The target is 2-C-methyl-D-erythritol 2,4-cyclodiphosphate synthase from Enterococcus faecalis.

Target sequence: MIRIGQGFDVHQLVPQRPLIIGGVTLPYEKGLLGHSDADVLTHAIIDAILGAAGLGDIGQLFPETDPQFKNANSVNLLKKVNEKVGRSGFTIGNIDCTILAEEPKMSPYLAEMKKNLAASCHLAVTQVNIKATTMETMGFVGKKEGIGAIAVALLEK

Starting minibinder sequence: GDDDDGFLTAKEVNERASKIMEAANKILDSDDDDDDDGERRKLMAIVVAVAVSTFLTIYFMMMPHQ

The predicted pose of the binder on its target:
């Protein structure tokens, strides 16, 4: 049995926060606003996996109103999601994702992001693909107001 | 209304994408398989769901926001 899911997340760029994407802290003058570490890529992947498994979304599992998830490390949340879908009888086939950002350049960090995300799900790095693109100065991503991420996951049961 | 009809939140985009994926997963779970036709229908469901949900997400990111 094959299942598919898609996740999408955006966070506003603000001063005086670290920029964390795929579990990697990137050097940049701004970071992403959120209750957790605001790791937009990891959040999109969590939602893709949960959607494929029919287990809701990140907000249902890890509510922003629950103090135990304040400043949560999103890669650790992904590890919990992988354990949860595994208990439901699913295995992750592959994950393909795209980071939508004008700045900073993502390419120097993609390999480390891939390693972090694959390890959290006990996947080979070849099962996780990460792409990055600008929005060509268009929209709120293109105007450097935020960063977005899209992920697709295929699960098998 | 005119003011907010074109303005989805990220949460609303995710809810619509989730419904698209649920519809595709119903087709993937179906026992109504002919050999080649059933497999082709399931592959098409995957392609359509990914394409439509991706288009919705890109559309959201291109729209003006308040």

All structures and binding outcomes described here are computed predictions, not measurements.

The first variant is A10→K + D35→G + F60→Y. In the starting binder, A10 on helix 1 only grazes target F8 and V10, loop residue D35 makes no lasting contact, and F60 on helix 2 rests against target F8 and F140. With these mutations, the binder is predicted to bind the target more avidly, and the variant becomes the running best. K10 lies against target F8, forms a salt bridge with D9 and hydrogen-bonds to the backbone of V10, although binder N14 eases off F8. Y60 keeps the old ring's partners and G35 stays free. The lysine, pairing its charge with an acid, is the likeliest contributor, but it is not tested alone.

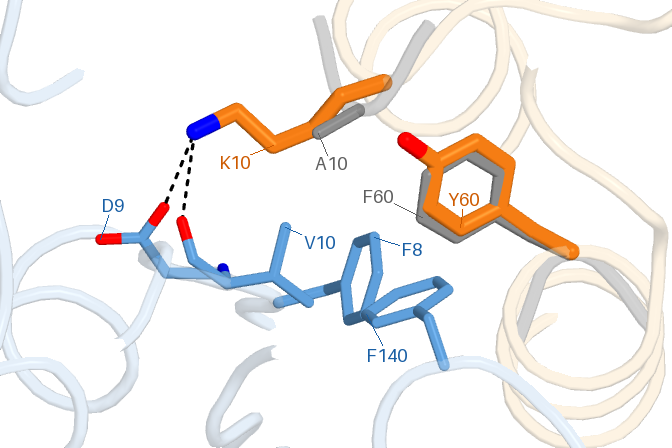
F60→Y and A10→K near target F8, D9, V10 and F140, with old side chains in gray, new ones in orange and target residues in blue. Here and below, any dashes link polar atoms that lie close in one sampled model; the text counts only contacts that most of the models share.

M62→F changes a helix 2 residue that nestles against target M135 and M138. The predicted outcome is a loss of binding, so M62 stays. The ring reaches the same methionines, but nearby contacts shift, and binder M61 trades target I150 for V10. A flexible chain probably fits this patch better than a rigid ring.

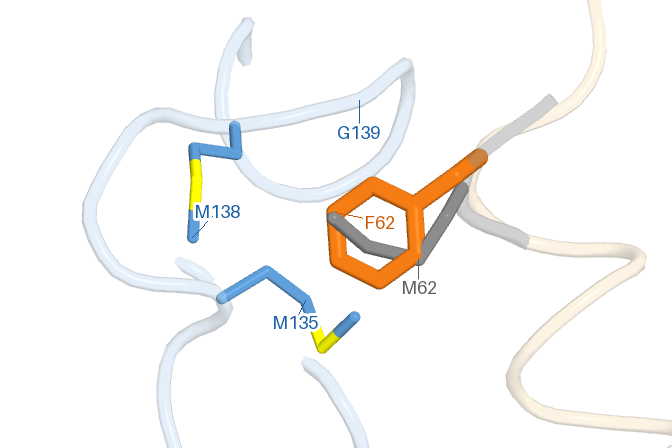
M62→F beside target M135, M138 and G139.

K10→Y + N25→Y alters helix 1, where K10 engages target F8, D9 and V10, and N25 touches target R3 and hydrogen-bonds to the backbone of I4. Versus the running best, this variant is predicted to bind far worse, and it is dropped. The binder cannot be placed reliably, so there are no new contacts to read. Bulky rings may disrupt the polar bonds at either site.

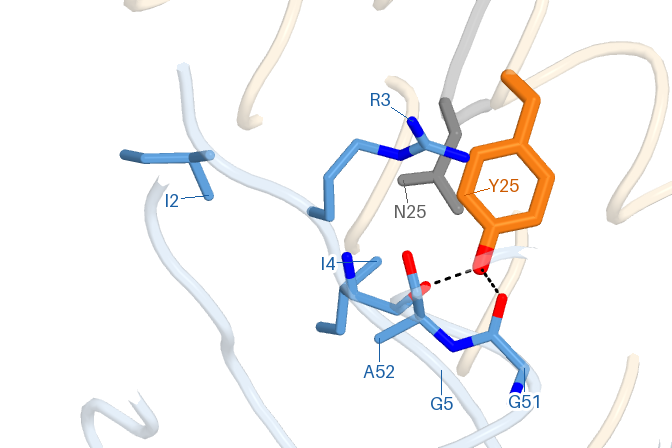
N25→Y with target I2, R3, I4, G5, G51 and A52.

N14→K + S53→T replaces a helix 1 residue that skims target F8 and a helix 2 residue that skims target Q6. According to the prediction, the pair makes the binder better at holding the target, and both are carried forward. K14 lies along target F8, hydrogen-bonds to its backbone and forms a salt bridge with D47. T53 settles against target Q6, to which binder T57 gains a hydrogen bond. Lysine's reach and charge plausibly help, and threonine's extra methyl may add some packing.

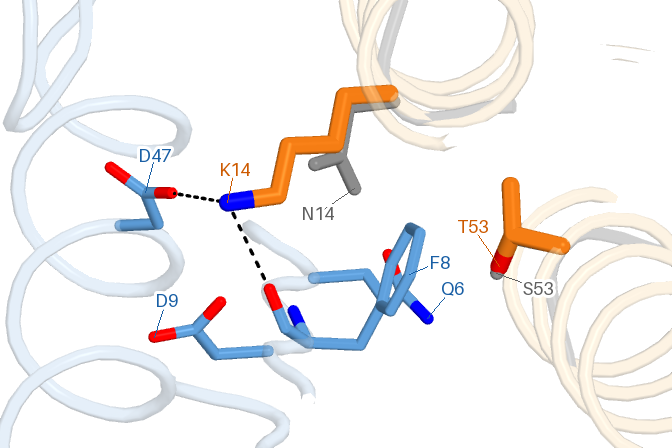
N14→K and S53→T with target Q6, F8, D9 and D47.

T53→S + Y59→A trims two helix 2 residues: T53, which contacts target Q6, and Y59, which has no stable partner on the target. With these mutations, the binder is expected to bind much as before, and the running best is unchanged. S53 still meets Q6, which hints that the methyl matters little and that K14 supplies more of the preceding gain.

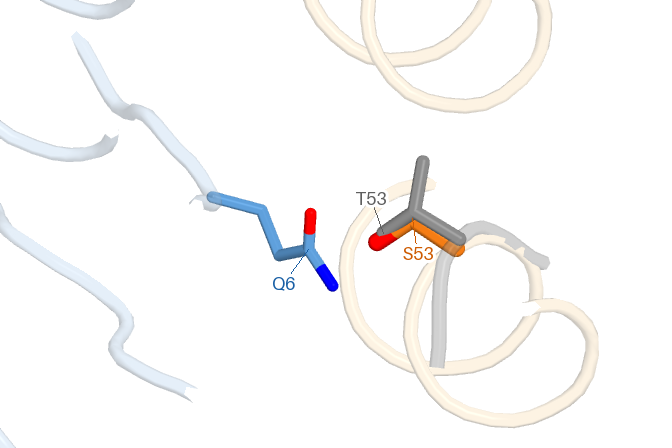
T53→S next to target Q6.

In Y60→M + Q66→H, the outgoing tyrosine touches target F8 and V10, and the glutamine at the binder's tail touches target F140. The computed outcome is a slight loss of binding, so neither mutation is kept. M60 contacts target F8 and F140 but not V10, while H66 has no lasting hold. Either the missing ring or the released tail could account for the small cost.

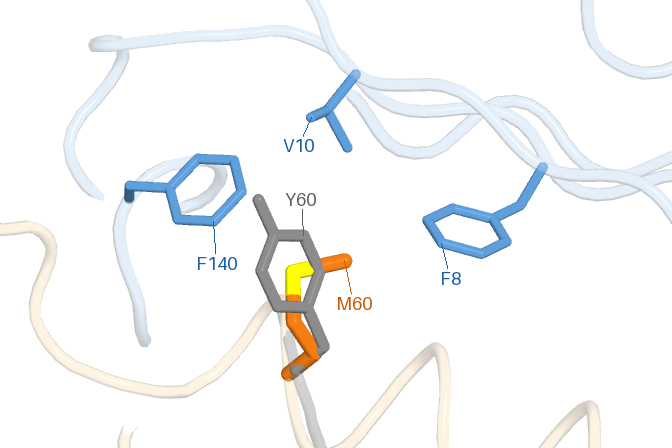
Y60→M among target F8, V10 and F140.

H65→F changes a residue in the binder's tail loop that makes no consistent contact with the target. Versus the running best, the variant is predicted to bind better, and it takes over. F65 leans on target Q12 and F140, and binder M63 gains a backbone-to-backbone hydrogen bond with F140. This mutation comes alone and so earns the credit, probably because the more hydrophobic ring anchors a loose tail.

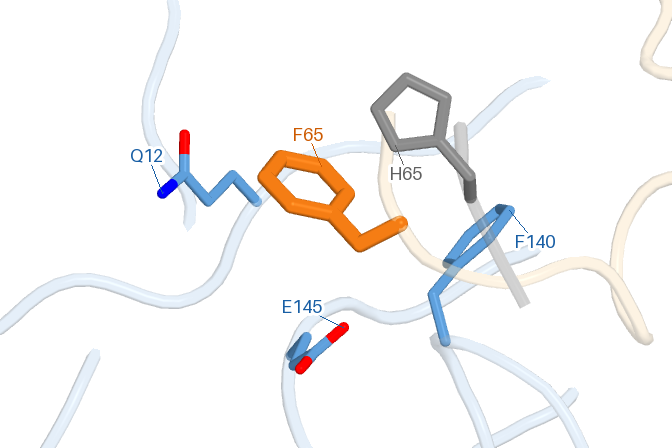
H65→F near target Q12, F140 and E145, with the old binder laid onto the new pose.

A17→H + L28→I acts on helix 1, where A17 brushes target Q6 and L28 sits against target I2, R3 and I4. According to the prediction, the pair makes the binder far worse at holding the target, and it is discarded. H17 contacts target F8, I28 scarcely reaches the leucine's partners, and binder V50 loses target V152. Histidine may be too bulky here, or isoleucine, which branches close to the backbone, may fit poorly.

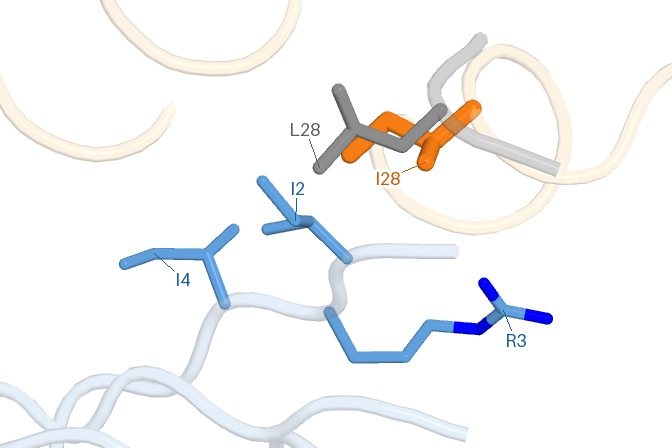
L28→I beside target I2, R3 and I4.

K10→I + F65→K replaces the lysine that engages target F8, D9 and V10 and the ring that rests on target Q12 and F140. With these mutations, the modelled binder may well bind less avidly, so the running best stands. I10 retains only F8, since a hydrocarbon side chain can make neither the salt bridge nor the hydrogen bond. K65 touches target Q12 and E145 but leaves F140, and binder K14 switches from target D47 to D9. Both mutations plausibly contribute.

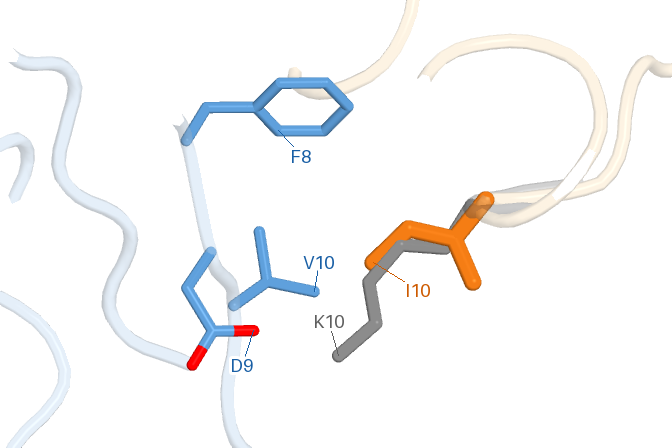
K10→I with target F8, D9 and V10.

E12→D + A17→N changes a helix 1 glutamate with no regular target contact and the alanine that lightly touches target Q6. The predicted outcome is a gain in binding, and both mutations join the running best. N17 hydrogen-bonds to Q6, binder M61 gains a backbone hydrogen bond with target F140, and D12 remains unengaged. The compact amide is the likelier cause, as it supplies a bond to Q6 that neither alanine nor histidine makes.

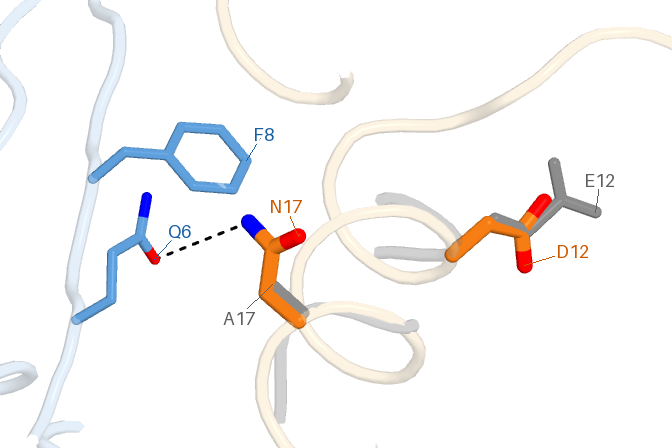
A17→N and E12→D with target Q6 and F8.

K26→E reverses a charge on helix 1 at a position with no persistent target contact. Versus the running best, the variant is predicted to bind about equally well, and it is not adopted. E26 finds no partner either, which suggests that charge here matters little.

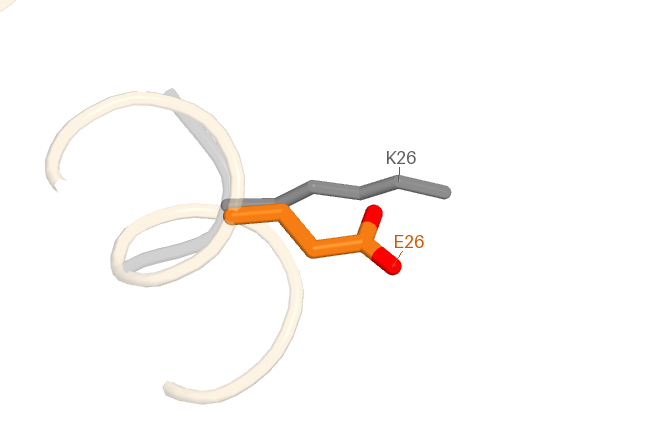
K26→E, with no target residue close enough to be drawn.

N25→L + F65→Q replaces an asparagine that contacts target R3 and I4, bonding to the latter's backbone, and a ring lying against target Q12, F140 and E145. According to the prediction, the binder becomes slightly worse at holding the target, and the pair is set aside. L25 keeps only R3, and Q65 just brushes Q12 and E145. The hydrogen bonds from binder N17 and M63 also vanish. Losing the amide at one site or the ring at the other could explain the decline.

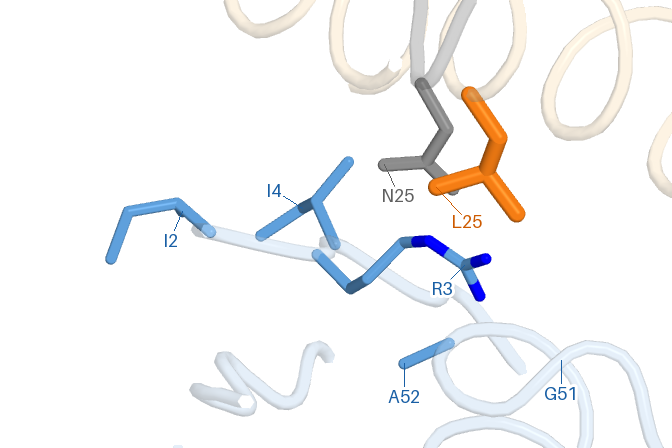
N25→L near target I2, R3, I4, G51 and A52.

M21→H + M63→F exchanges two methionines: M21 on helix 1 covers target I4, G5 and Q6, and M63 in the tail bonds through its backbone to target F140. With these mutations, the binder is expected to bind less avidly, so neither is retained. H21 keeps the same partners and adds a hydrogen bond to the backbone of Q6, but F63 loses the bond to F140, and binder M61 and M62 shed contacts. Disturbance around the tail may outweigh the new bond, or a polar ring may be costly at position 21.

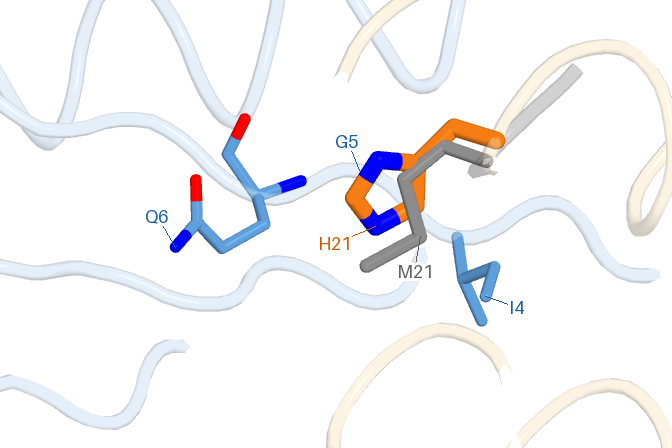
M21→H over target I4, G5 and Q6.

In N17→S + M61→F, the old asparagine hydrogen-bonds to target Q6, while the helix 2 methionine fits among target V10, L100, F140 and G148 and bonds to the F140 backbone. The computed outcome is a loss of binding, and the running best stays. S17 hardly reaches Q6. F61 adds contacts with target F8 and I150 but gives up the backbone bond. Broader packing apparently does not make up for the missing hydrogen bonds.

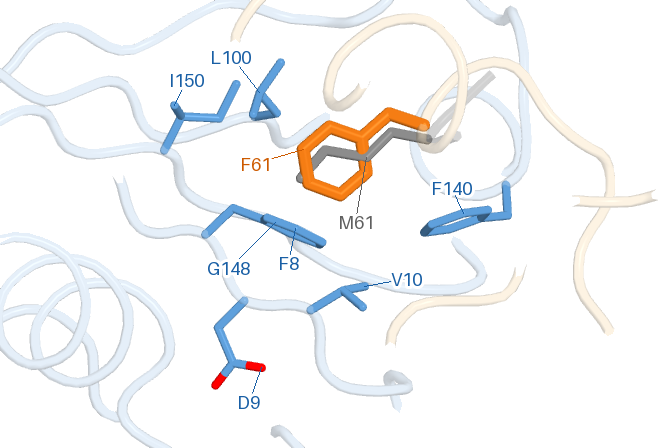
M61→F among target F8, V10, L100, F140, G148 and I150.

M21→F alone replaces the side chain spanning target I4, G5 and Q6. Versus the running best, it is predicted to bind about as well, and M21 remains. The ring covers the same stretch of strand, so this site seems to tolerate a larger hydrophobic group without rewarding it.

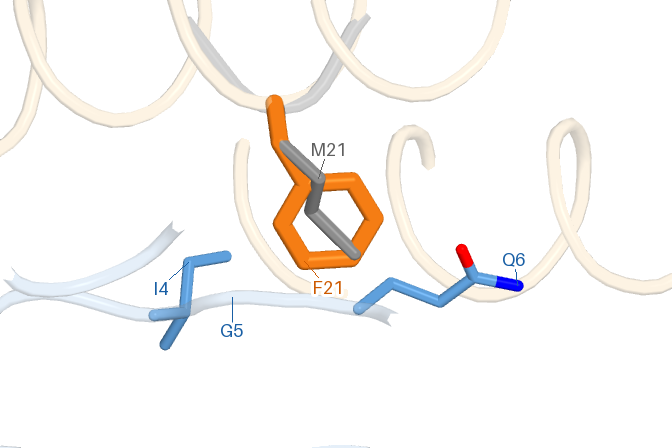
M21→F over target I4, G5 and Q6.

K10→I + K14→M + M61→D replaces the lysines paired with target D9 and D47, along with the methionine lodged among target V10, L100, F140 and G148. According to the prediction, this makes the binder far worse at holding the target, and the variant is rejected. I10 touches target F8 and V10, and M14 only grazes F8 and D9, with the salt bridges gone. D61 shifts to target M135, F140 and V141, bonding to the V141 backbone. Removing charges beside acids and adding one at a hydrophobic site probably both hurt, though their shares cannot be separated.

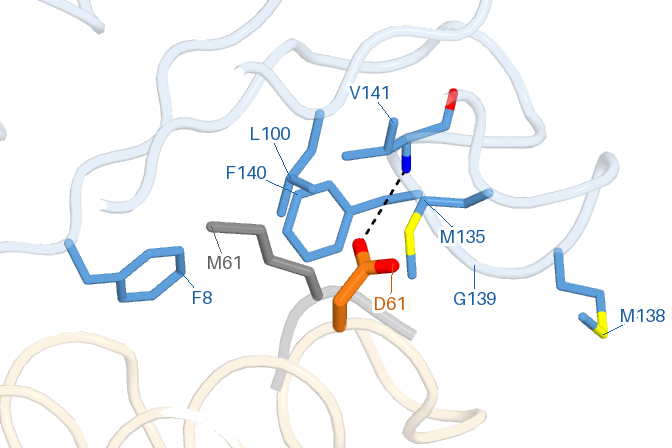
M61→D with target F8, L100, M135, M138, F140 and V141.

F7→Y + M63→Q changes two loop residues: F7, which has no sustained target contact, and M63, whose backbone bonds to that of target F140. With these mutations, the modelled binder may well bind slightly more avidly, and the variant becomes the running best. Y7 stays unengaged and Q63 keeps the same bond, so the contacts do not explain the small gain.

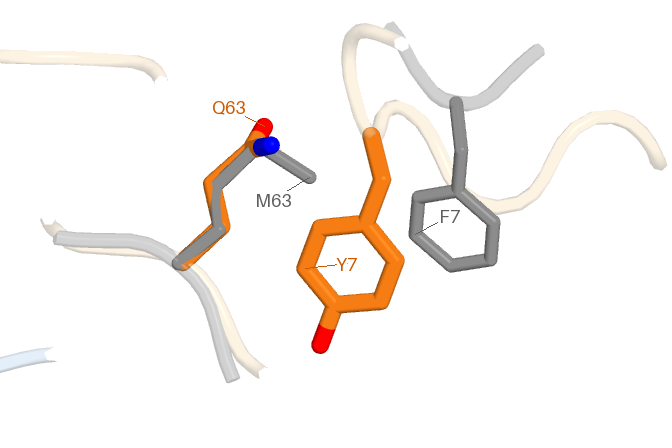
M63→Q and F7→Y, with no target residue near enough to be drawn.

That variant is the best overall and is predicted to bind far better than the start, with a confidently modelled interface. It carries F7→Y + A10→K + E12→D + N14→K + A17→N + D35→G + S53→T + F60→Y + M63→Q + H65→F.

Final sequence: GDDDDGYLTKKDVKERNSKIMEAANKILDSDDDDGDDGERRKLMAIVVAVAVTTFLTIYYMMQPFQ

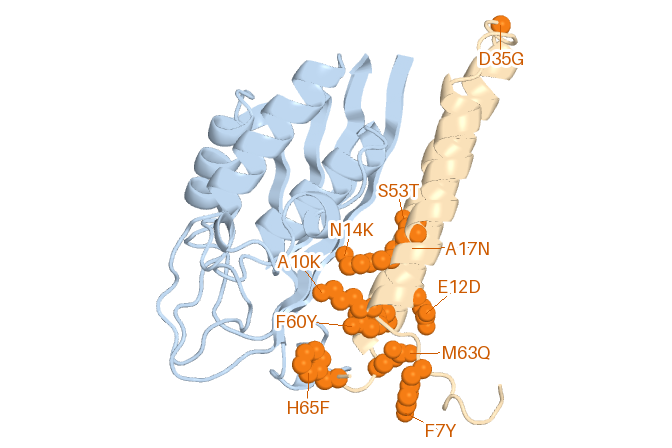
The whole final complex, with the target in pale blue, the binder in pale orange and side chains that differ from the start as orange spheres.

Against this target, the predictions favor a helix 1 that follows the strand from target R3 to V10 with well-placed polar groups. Lysines at binder positions 10 and 14 lie against target F8, bond to the strand's backbone and pair with D9 and D47. Asparagines at 17 and 25 bond to target Q6 and the I4 backbone, and binder D29 pairs with target R3. Between them, binder V13 and either methionine or phenylalanine at 21 provide hydrophobic cover.

On helix 2 and the tail, the predictions favor mostly hydrophobic contacts: binder V50 and I58 on target V152 and I150, an aromatic ring at 60, flexible methionines at 61 and 62, and phenylalanine at 65 against target Q12 and F140. Binder T53 and T57 meet target Q6, and the backbone at 61 and 63 bonds to target F140. The predictions disfavor phenylalanine at 62. Less certainly, because these mutations come in combinations, they also disfavor removing the lysines at 10 and 14, placing histidine at 17, tyrosine at 25, isoleucine at 28 or an acid at 61, and adding bulk at 61 or 63 at the expense of the backbone bonds.